# Designing a minibinder against a Bacillus TetR/AcrR regulator

The target is a TetR/AcrR family transcriptional regulator from Bacillus, or possibly one domain of it. Its binding site is a largely helical surface, rich in leucines and aromatics, with charged and polar residues among them.

Target sequence: MSAQSTRDRLIQAALALFKEKGYQAASTREIAQKAGVNHLTLFRHFGNKQNLFRESVIQHVSSGDFIGELEGILSGDLRQDLSFIAKAYLKENLEKGTVFLLYFNDAVQDKEVCELIMDIPRRLNRFLEAYFAKLYAEKKFQTATFKC

Starting minibinder, 93 residues long: GDDDDDKKKMTMEMEMEVKAGNRSAKQKMKMKLTKNRAKIRIETTVDGKTSVEELDLDLKADQEEIAALLFNPFNPAFFGLITDIIEDDDDDN

Predicted complex (target, then binder):
Amino acid sequence: MSAQSTRDRLIQAALALFKEKGYQAASTREIAQKAGVNHLTLFRHFGNKQNLFRESVIQHVSSGDFIGELEGILSGDLRQDLSFIAKAYLKENLEKGTVFLLYFNDAVQDKEVCELIMDIPRRLNRFLEAYFAKLYAEKKFQTATFKC
Amino acid sequence: GDDDDDKKKMTMEMEMEVKAGNRSAKQKMKMKLTKNRAKIRIETTVDGKTSVEELDLDLKADQEEIAALLFNPFNPAFFGLITDIIEDDDDDN
């Protein structure tokens, strides 16, 4: 039962090997072995190495909800909150951006992946606009204009 | 320019501006990714005075630095400016 998720194990093994050895040097046999999965099963799930890479990137970039996590830790103190926001965004950029750059560097252009990664700064911008509008409405500031 | 060359090209532009009273701060960032290079331009304007930083990085050798800047308009200096501008305006009331 574990397939805990056979798909997820294959994806994690693939990303680890692509990061370690590069796309070209990592073989599907090696990926299946690292995942503890039959080589034929890998092909049934993904078809080929390029699609395995693509699906791995999509799942990684789409995971998590850093904006929702930020909402739970803000205190209302401007300097402290901006520091938390900057640290969370940097962590998100490092986690998702390095995987995106690996894909951009070793694969053909893919508009769906590009749009997923572009959504990260768009969400942050909307969050910041709301955050600063709230502080202005609470009369902590005279004027603030944000555009991103 | 002929733009058939779209396979390893991506451009992002972002800007943020804060105005409070007579003070203002604005930051614009443009990043262009191509096959081998990331070219980044950051313009910061404080009360009308502009400074520019440009970076030209290697997509393979500098991935962590590029990822840290990817789609990120914030840096410690600009955060400080935002905080100072907002706090100064509050003090003037």
């Amino acid at each position: 039962m574990s397939a805990q998720s056979t798909r997820d194990r294959l994806i994690q093994a693939a990303l680890a090997l692509f990061k370690e050895k590069g796309y070209q040097a990592a073989s599907t046999r090696e990926i299946a072995q690292k995942a503890g999965v039959n080589h034929l099963t890998l092909f049934r799930h993904f078809g080929n190495k390029q699609n395995l890479f693509r699906e791995s990137v999509i799942q990684h970039v789409s995971s998590g909800d850093f904006i929702g996590e930020l909402e739970g830790i803000l205190s209302g103190d401007l300097r402290q909150d901006l520091s938390f926001i900057a640290k969370a965004y940097l962590k998100e950029n490092l986690e998702k951006g390095t995987v995106f750059l690996l894909y951009f560097n070793d694969a053909v252009q893919d508009k769906e992946v590009c749009e997923l990664i572009m959504d990260i700064p768009r969400r942050l911008n909307r969050f910041l606009e709301a955050y600063f509008a709230k502080l202005y409405a609470e009369k902590k500031f005279q004027t603030a204009t944000f555009k991103c | 320019g002929d733009d058939d060359d779209d396979k390893k090209k991506m451009t992002m532009e972002m800007e943020m501006e804060v105005k409070a009273g007579n003070r203002s701060a604005k930051q614009k960032m443009k990043m262009k990714l191509t096959k081998n290079r990331a070219k980044i331009r950051i313009e910061t304007t404080v009360d009308g005075k502009t400074s520019v930083e440009e970076l030209d990085l290697d997509l393979k050798a500098d991935q962590e630095e590029i990822a840290a800047l990817l789609f990120n308009p914030f840096n410690p200096a600009f955060f400080g400016l935002i905080t100072d501008i907002i706090e100064d305006d509050d003090d003037d009331n």

Every structure and binding outcome here is a computed prediction, and none has been measured.

At the start, the binder's first strand lays Met10, Met12 and Met14 against target Phe100, Met118 and Pro121. Its second helix covers target Leu94 to Leu101, and the following loop hydrogen-bonds to target Tyr89 and Asn93. Its third helix meets target Leu78, Leu82 and Phe132 and forms salt bridges with target Arg79. Each trial modifies the best design so far, the current lead.

## 1. E17D and V18P

The variant carrying E17D and V18P has far lower predicted affinity than the starting design. Neither of these first-strand residues has a steady target contact beforehand. Afterwards Asp17 touches target Gln142 and Pro18 touches target Phe141, but binder Lys8 loses its hydrogen bond to the backbone of target Phe104, and binder Met14 leaves target Pro121. Proline lacks an amide hydrogen and may disrupt the strand, though the two substitutions cannot be separated here.

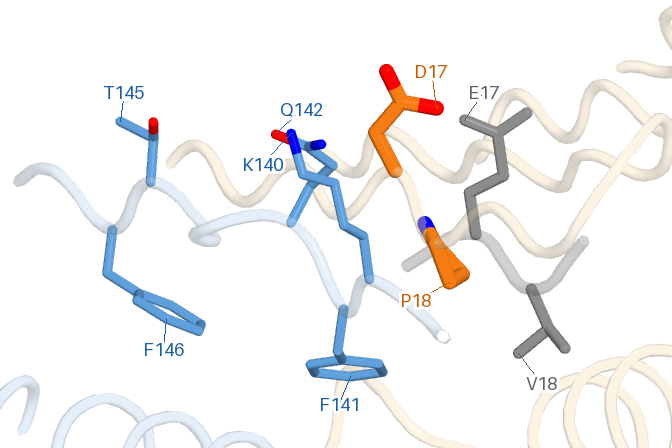
E17D and V18P, with old side chains gray, new ones orange, and target Lys140, Phe141, Gln142, Thr145 and Phe146 blue. Only one of the repeated predictions is pictured each time, with dashes for its possible hydrogen bonds; the text counts only contacts that most of the models share.

## 2. F79Y and I86K

F79Y with I86K gives a worse predicted binder. Both sit in the third helix. Tyr79 keeps the phenylalanine's contact with target Leu82 but loses Ala86. Lys86 stays on target Leu78 and trades Phe132 for Tyr136, where it also makes a backbone hydrogen bond. Despite some gains elsewhere, the salt bridge from binder Asp84 to target Arg79 disappears. Added polarity probably suits this greasy patch poorly, but either substitution could be responsible.

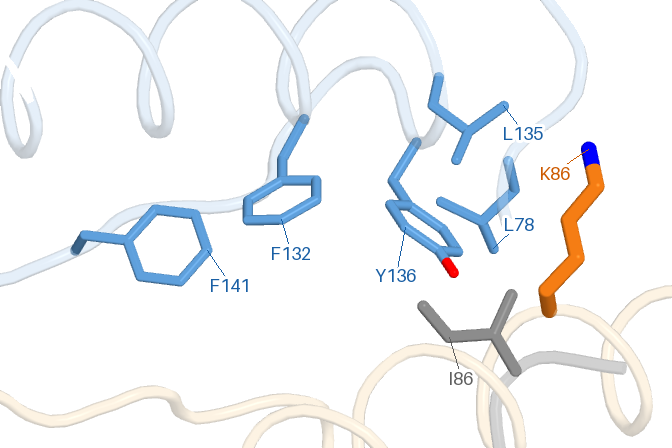
I86K beside target Leu78, Phe132, Leu135, Tyr136 and Phe141.

## 3. F79W

Modelled binding is impaired by F79W. The tryptophan retains target Leu82 and Ala86 and reaches Ile85 too, while binder Met14 and Ala67 lose target Pro121 and Thr98, respectively. My reading is that the larger ring gains local contact at the expense of the overall fit.

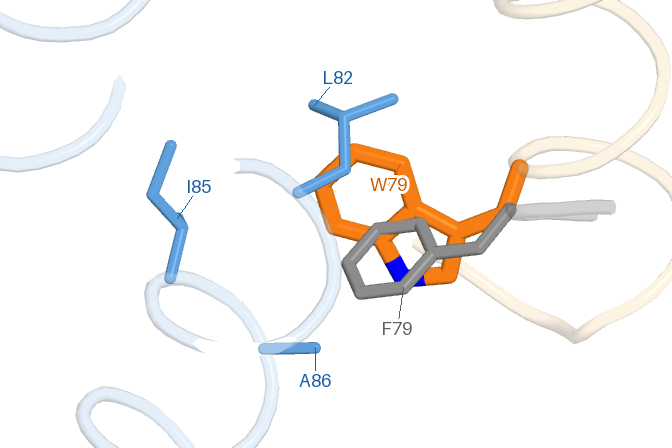
F79W against target Leu82, Ile85 and Ala86.

## 4. D89E

With D89E, predicted affinity is similar to the current lead's, and the substitution is not kept. This third-helix position holds no steady target contact as either acid, so an extra methylene has little to act on. Binder Met14 again leaves target Pro121, which suggests that this loss alone does not explain the earlier declines.

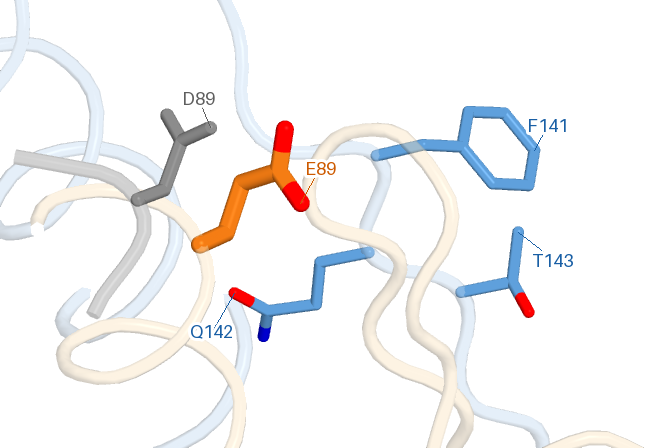
D89E shown with target Phe141, Gln142 and Thr143.

## 5. V18H

V18H is predicted to make a far worse binder. Valine has no steady target contact, histidine only grazes target Phe141, and binder Ala67 slips off target Thr98. These small changes do not explain so large a drop. Valine's branched side chain favors strand geometry, so a structural role would fit both this result and the proline variant.

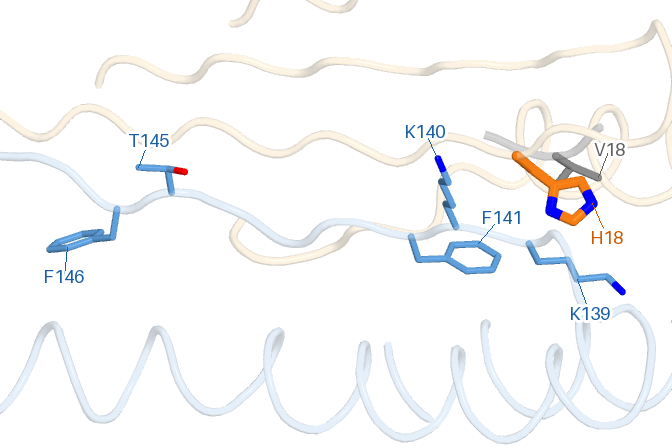
V18H with target Lys139, Lys140, Phe141, Thr145 and Phe146.

## 6. L70A and N72D

Computed binding is severely impaired when L70A and N72D come together. In the current lead, the backbone of binder Leu70 hydrogen-bonds to target Asn93, and binder Asn72 rests against target Tyr89. The variant cannot be placed reliably on the target, so its contacts are unknown. Alanine could make the same backbone bond, so I suspect that lost bulk or the new charge unsettles the loop.

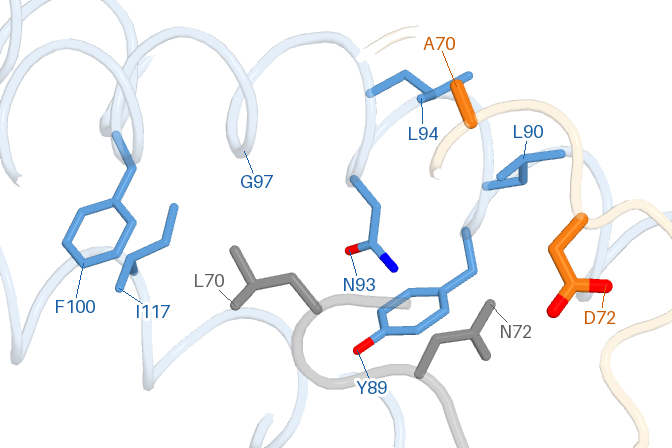
L70A and N72D overlaid on the earlier design's pose, with target residues including Tyr89, Leu90, Asn93 and Leu94.

## 7. M14Y

The M14Y variant has about the same predicted affinity as the current lead and is set aside. The first-strand tyrosine keeps methionine's contact with target Pro121 and adds Ala144 and Phe146, while binder Thr83 gains a hydrogen bond to target Arg79. There seems to be room for a ring here, but the added contacts bring no clear benefit.

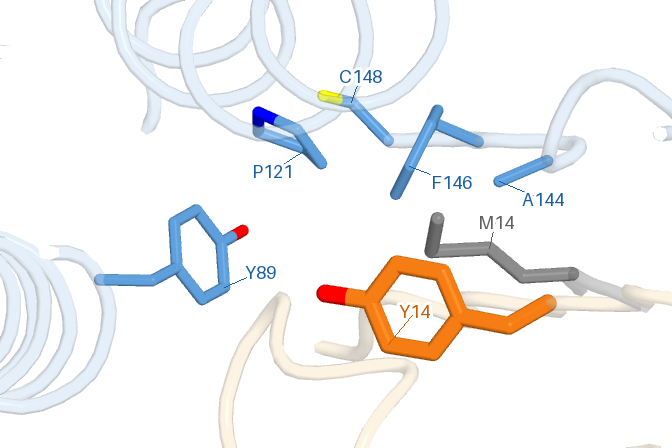
M14Y among target Tyr89, Pro121, Ala144, Phe146 and Cys148.

## 8. E64Q

E64Q brings no appreciable change in predicted binding. The second-helix glutamate only brushes target Leu94 and Thr98, and glutamine brushes just Leu94, so the charge appears dispensable. Elsewhere, binder Glu13 and Glu15 gain main-chain hydrogen bonds with target Lys147 and Thr145. That is the pattern of paired strands, although it does not earn this variant the lead.

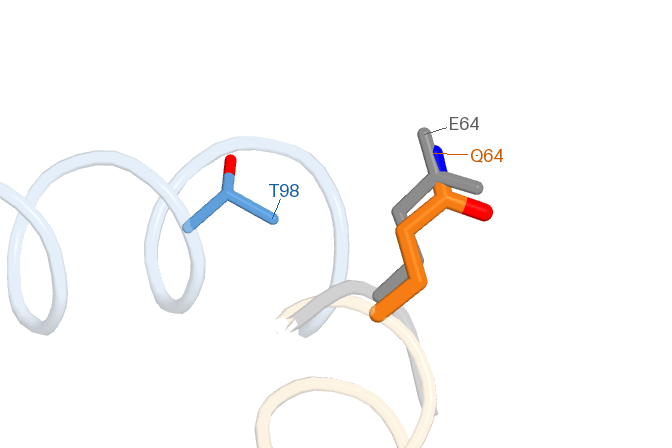
E64Q next to target Thr98.

## 9. K7R and M14Y

Modelled binding is essentially unchanged by K7R with M14Y. Lys7, in the binder's first helix, makes glancing contact with target Gln109, whereas arginine finds no steady partner. Tyr14 this time lies against target Phe146 in place of Pro121. Tyrosine again looks tolerated without being useful, and the starting design remains the current lead.

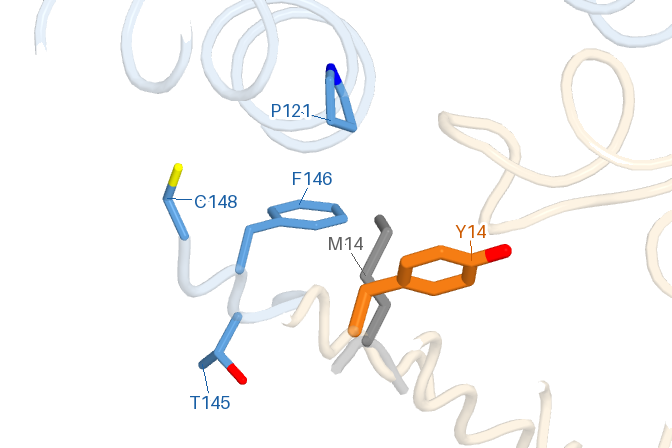
M14Y with target Pro121, Thr145, Phe146 and Cys148.

## 10. K35F and I66L

Combining K35F and I66L lowers predicted affinity. Binder loop position 35 only skims target Asn105 as either residue, and position 66 in the second helix keeps target Leu101. Binder Ala67 loses target Thr98. The contacts say little about the cause, which could be a poorly buried phenylalanine or leucine's different shape shifting the helix.

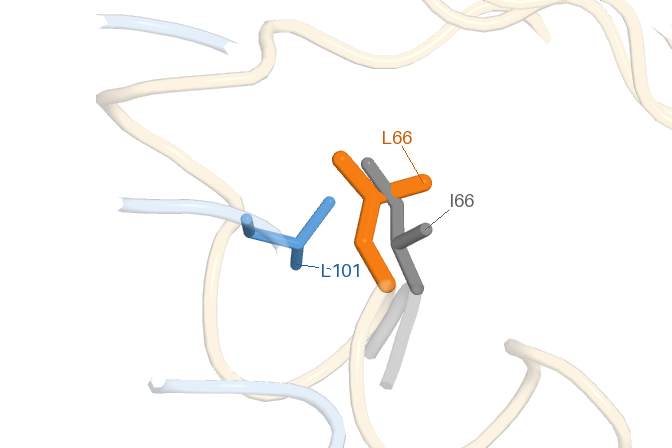
I66L against target Leu101.

## 11. L33Y and L70N

L33Y with L70N yields a much worse binder in the prediction. In the current lead, Leu33 on the second strand sits against target Phe104, and the Leu70 backbone bonds to target Asn93. The variant has no trustworthy bound arrangement to inspect. Both trials that replace binder Leu70 end this way, hinting that its side chain supports the loop, but each includes another substitution.

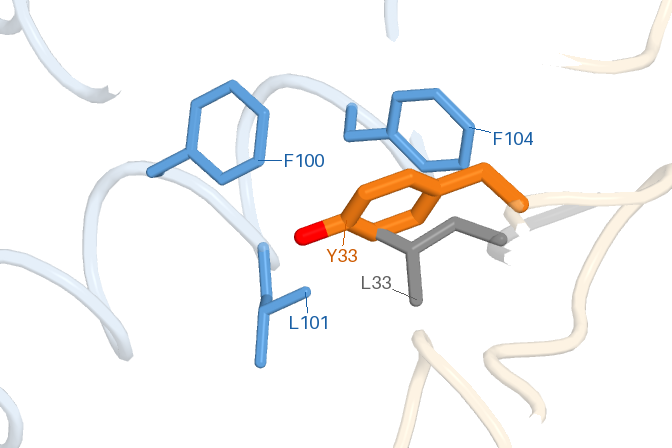
L33Y superimposed on the earlier design's pose, with target Phe100, Leu101 and Phe104.

## 12. F79I

Expected binding is about the same with F79I, which is not carried forward. Isoleucine meets target Leu82 and Ala86 more lightly than phenylalanine does, while binder Phe74 picks up target Ile85 and Ala86, perhaps compensating. Taken with the tyrosine and tryptophan variants, this suggests that the position accepts a smaller hydrophobe more readily than a larger ring.

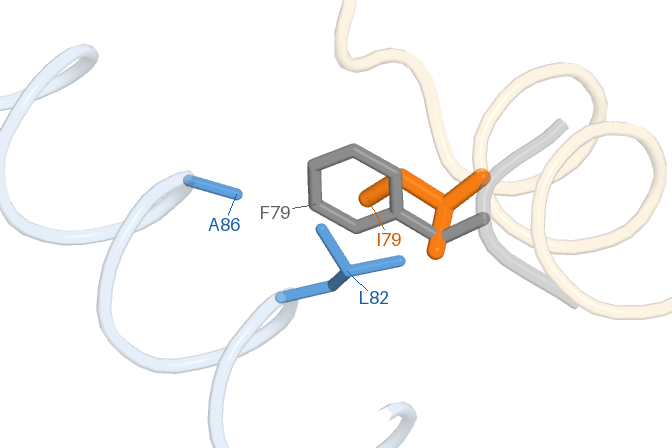
F79I beside target Leu82 and Ala86.

## 13. K19L and T83A

The variant with K19L and T83A has higher predicted affinity and becomes the current lead. On the first strand, Lys19 has no steady partner, whereas Leu19 lightly touches target Lys139 and Lys140. In the third helix, Ala83 keeps threonine's contacts with target Leu78 and Arg79. Binder Met14, Phe74 and Phe79 gain target Met118, Pro121 and Leu128, respectively. Removing a positive charge near lysines may relieve repulsion, and alanine suits a helix better than threonine, but neither substitution can take the credit alone.

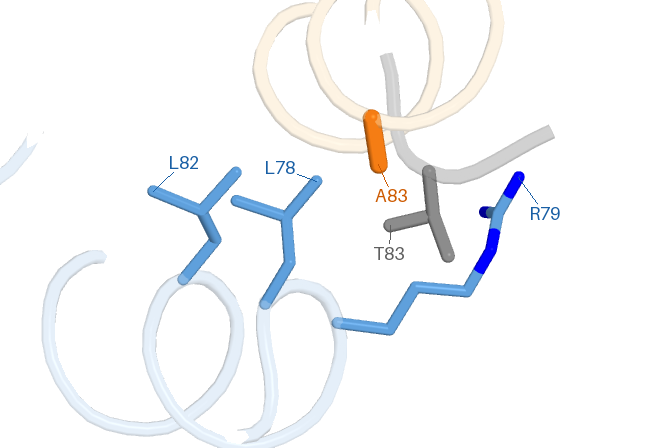
T83A facing target Leu78, Arg79 and Leu82.

## 14. A83V and N93Y

Adding A83V and N93Y makes a worse predicted binder, so both are dropped. Val83 keeps target Arg79 but loses Leu78, and the binder's terminal residue 93 has no steady contact before or after. Binder Ala20 gains target Lys139, but binder Lys8 loses interactions with target Phe104 and Asn105, and binder Met14 leaves target Met118. Valine branches close to the backbone, as threonine does, so a preference for alanine at 83 is plausible, though never tested alone.

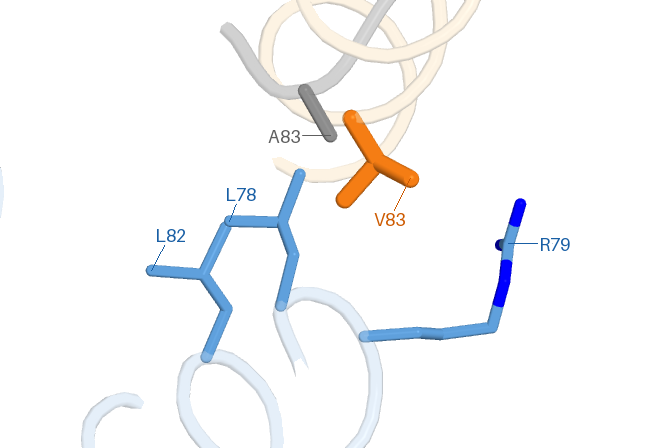
A83V with target Leu78, Arg79 and Leu82.

## 15. M16V

Predicted binding is improved by M16V, and the substitution is kept. The first-strand methionine makes only marginal contact with target Leu128, Phe132, Gln142 and Ala144. Valine instead settles against target Phe146, although binder Ile82 loses target Phe132. A compact, strand-favoring side chain probably helps this strand lie alongside the target's own.

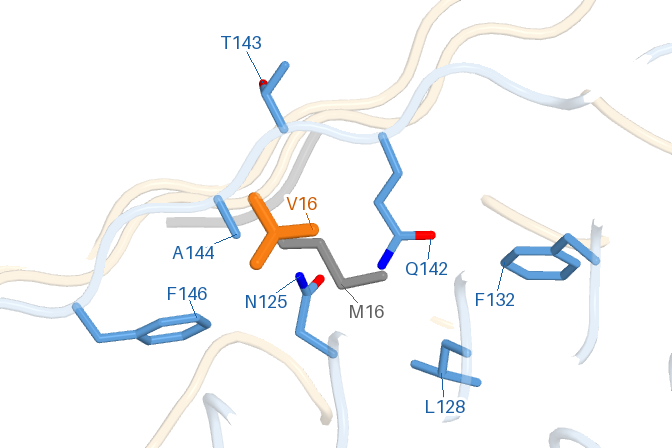
M16V among target Asn125, Leu128, Phe132, Gln142, Thr143, Ala144 and Phe146.

## The final design and what the target wants

The best design carries M16V, K19L and T83A. It is predicted to bind far better than the start, and its interface is modelled with confidence.

Final sequence: GDDDDDKKKMTMEMEVEVLAGNRSAKQKMKMKLTKNRAKIRIETTVDGKTSVEELDLDLKADQEEIAALLFNPFNPAFFGLIADIIEDDDDDN

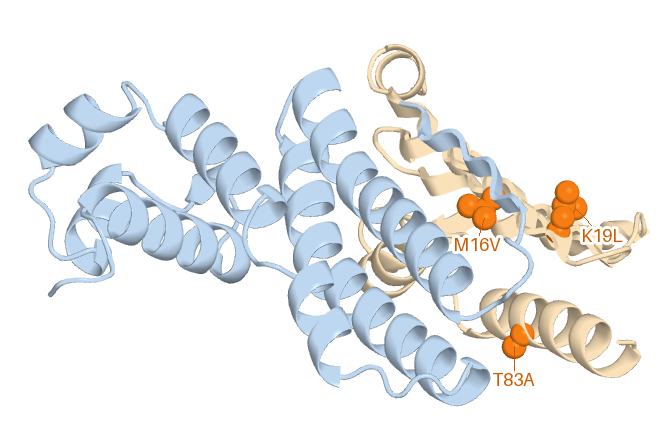
The whole final complex, with the target pale blue, the binder pale orange and the side chains that differ from the start as orange spheres.

The predictions favor a binder that pairs with the target's C-terminal strand while covering its hydrophobic helices. Binder Glu13, Glu15, Glu17 and Leu19 bond, backbone to backbone, with target Lys147, Thr145, Thr143 and Phe141. Along that binder strand, the preferred side chains are valine at 16 and 18, methionine or tyrosine at 14, and possibly an uncharged residue at 19.

Binder Met10, Leu33 and Ile66 supply nonpolar cover for target Phe100, Leu101 and Phe104, with binder Lys8 hydrogen-bonding to the backbone alongside. The binder loop from Leu70 to Phe74 is best left intact, presenting its phenylalanines to target Tyr89 and Pro121. In the third helix, the predictions favor phenylalanine or isoleucine at 79 and, less certainly, alanine at 83 and a hydrophobe at 86. Acids at binder positions 84 and 87 complement target Arg79, and the one at 89 meets target Lys140.

The predictions argue against proline or histidine at 18, rings larger than phenylalanine at 79 and, on evidence from paired substitutions, replacing Leu70. Extra contacts alone are a poor reason to choose a bigger side chain.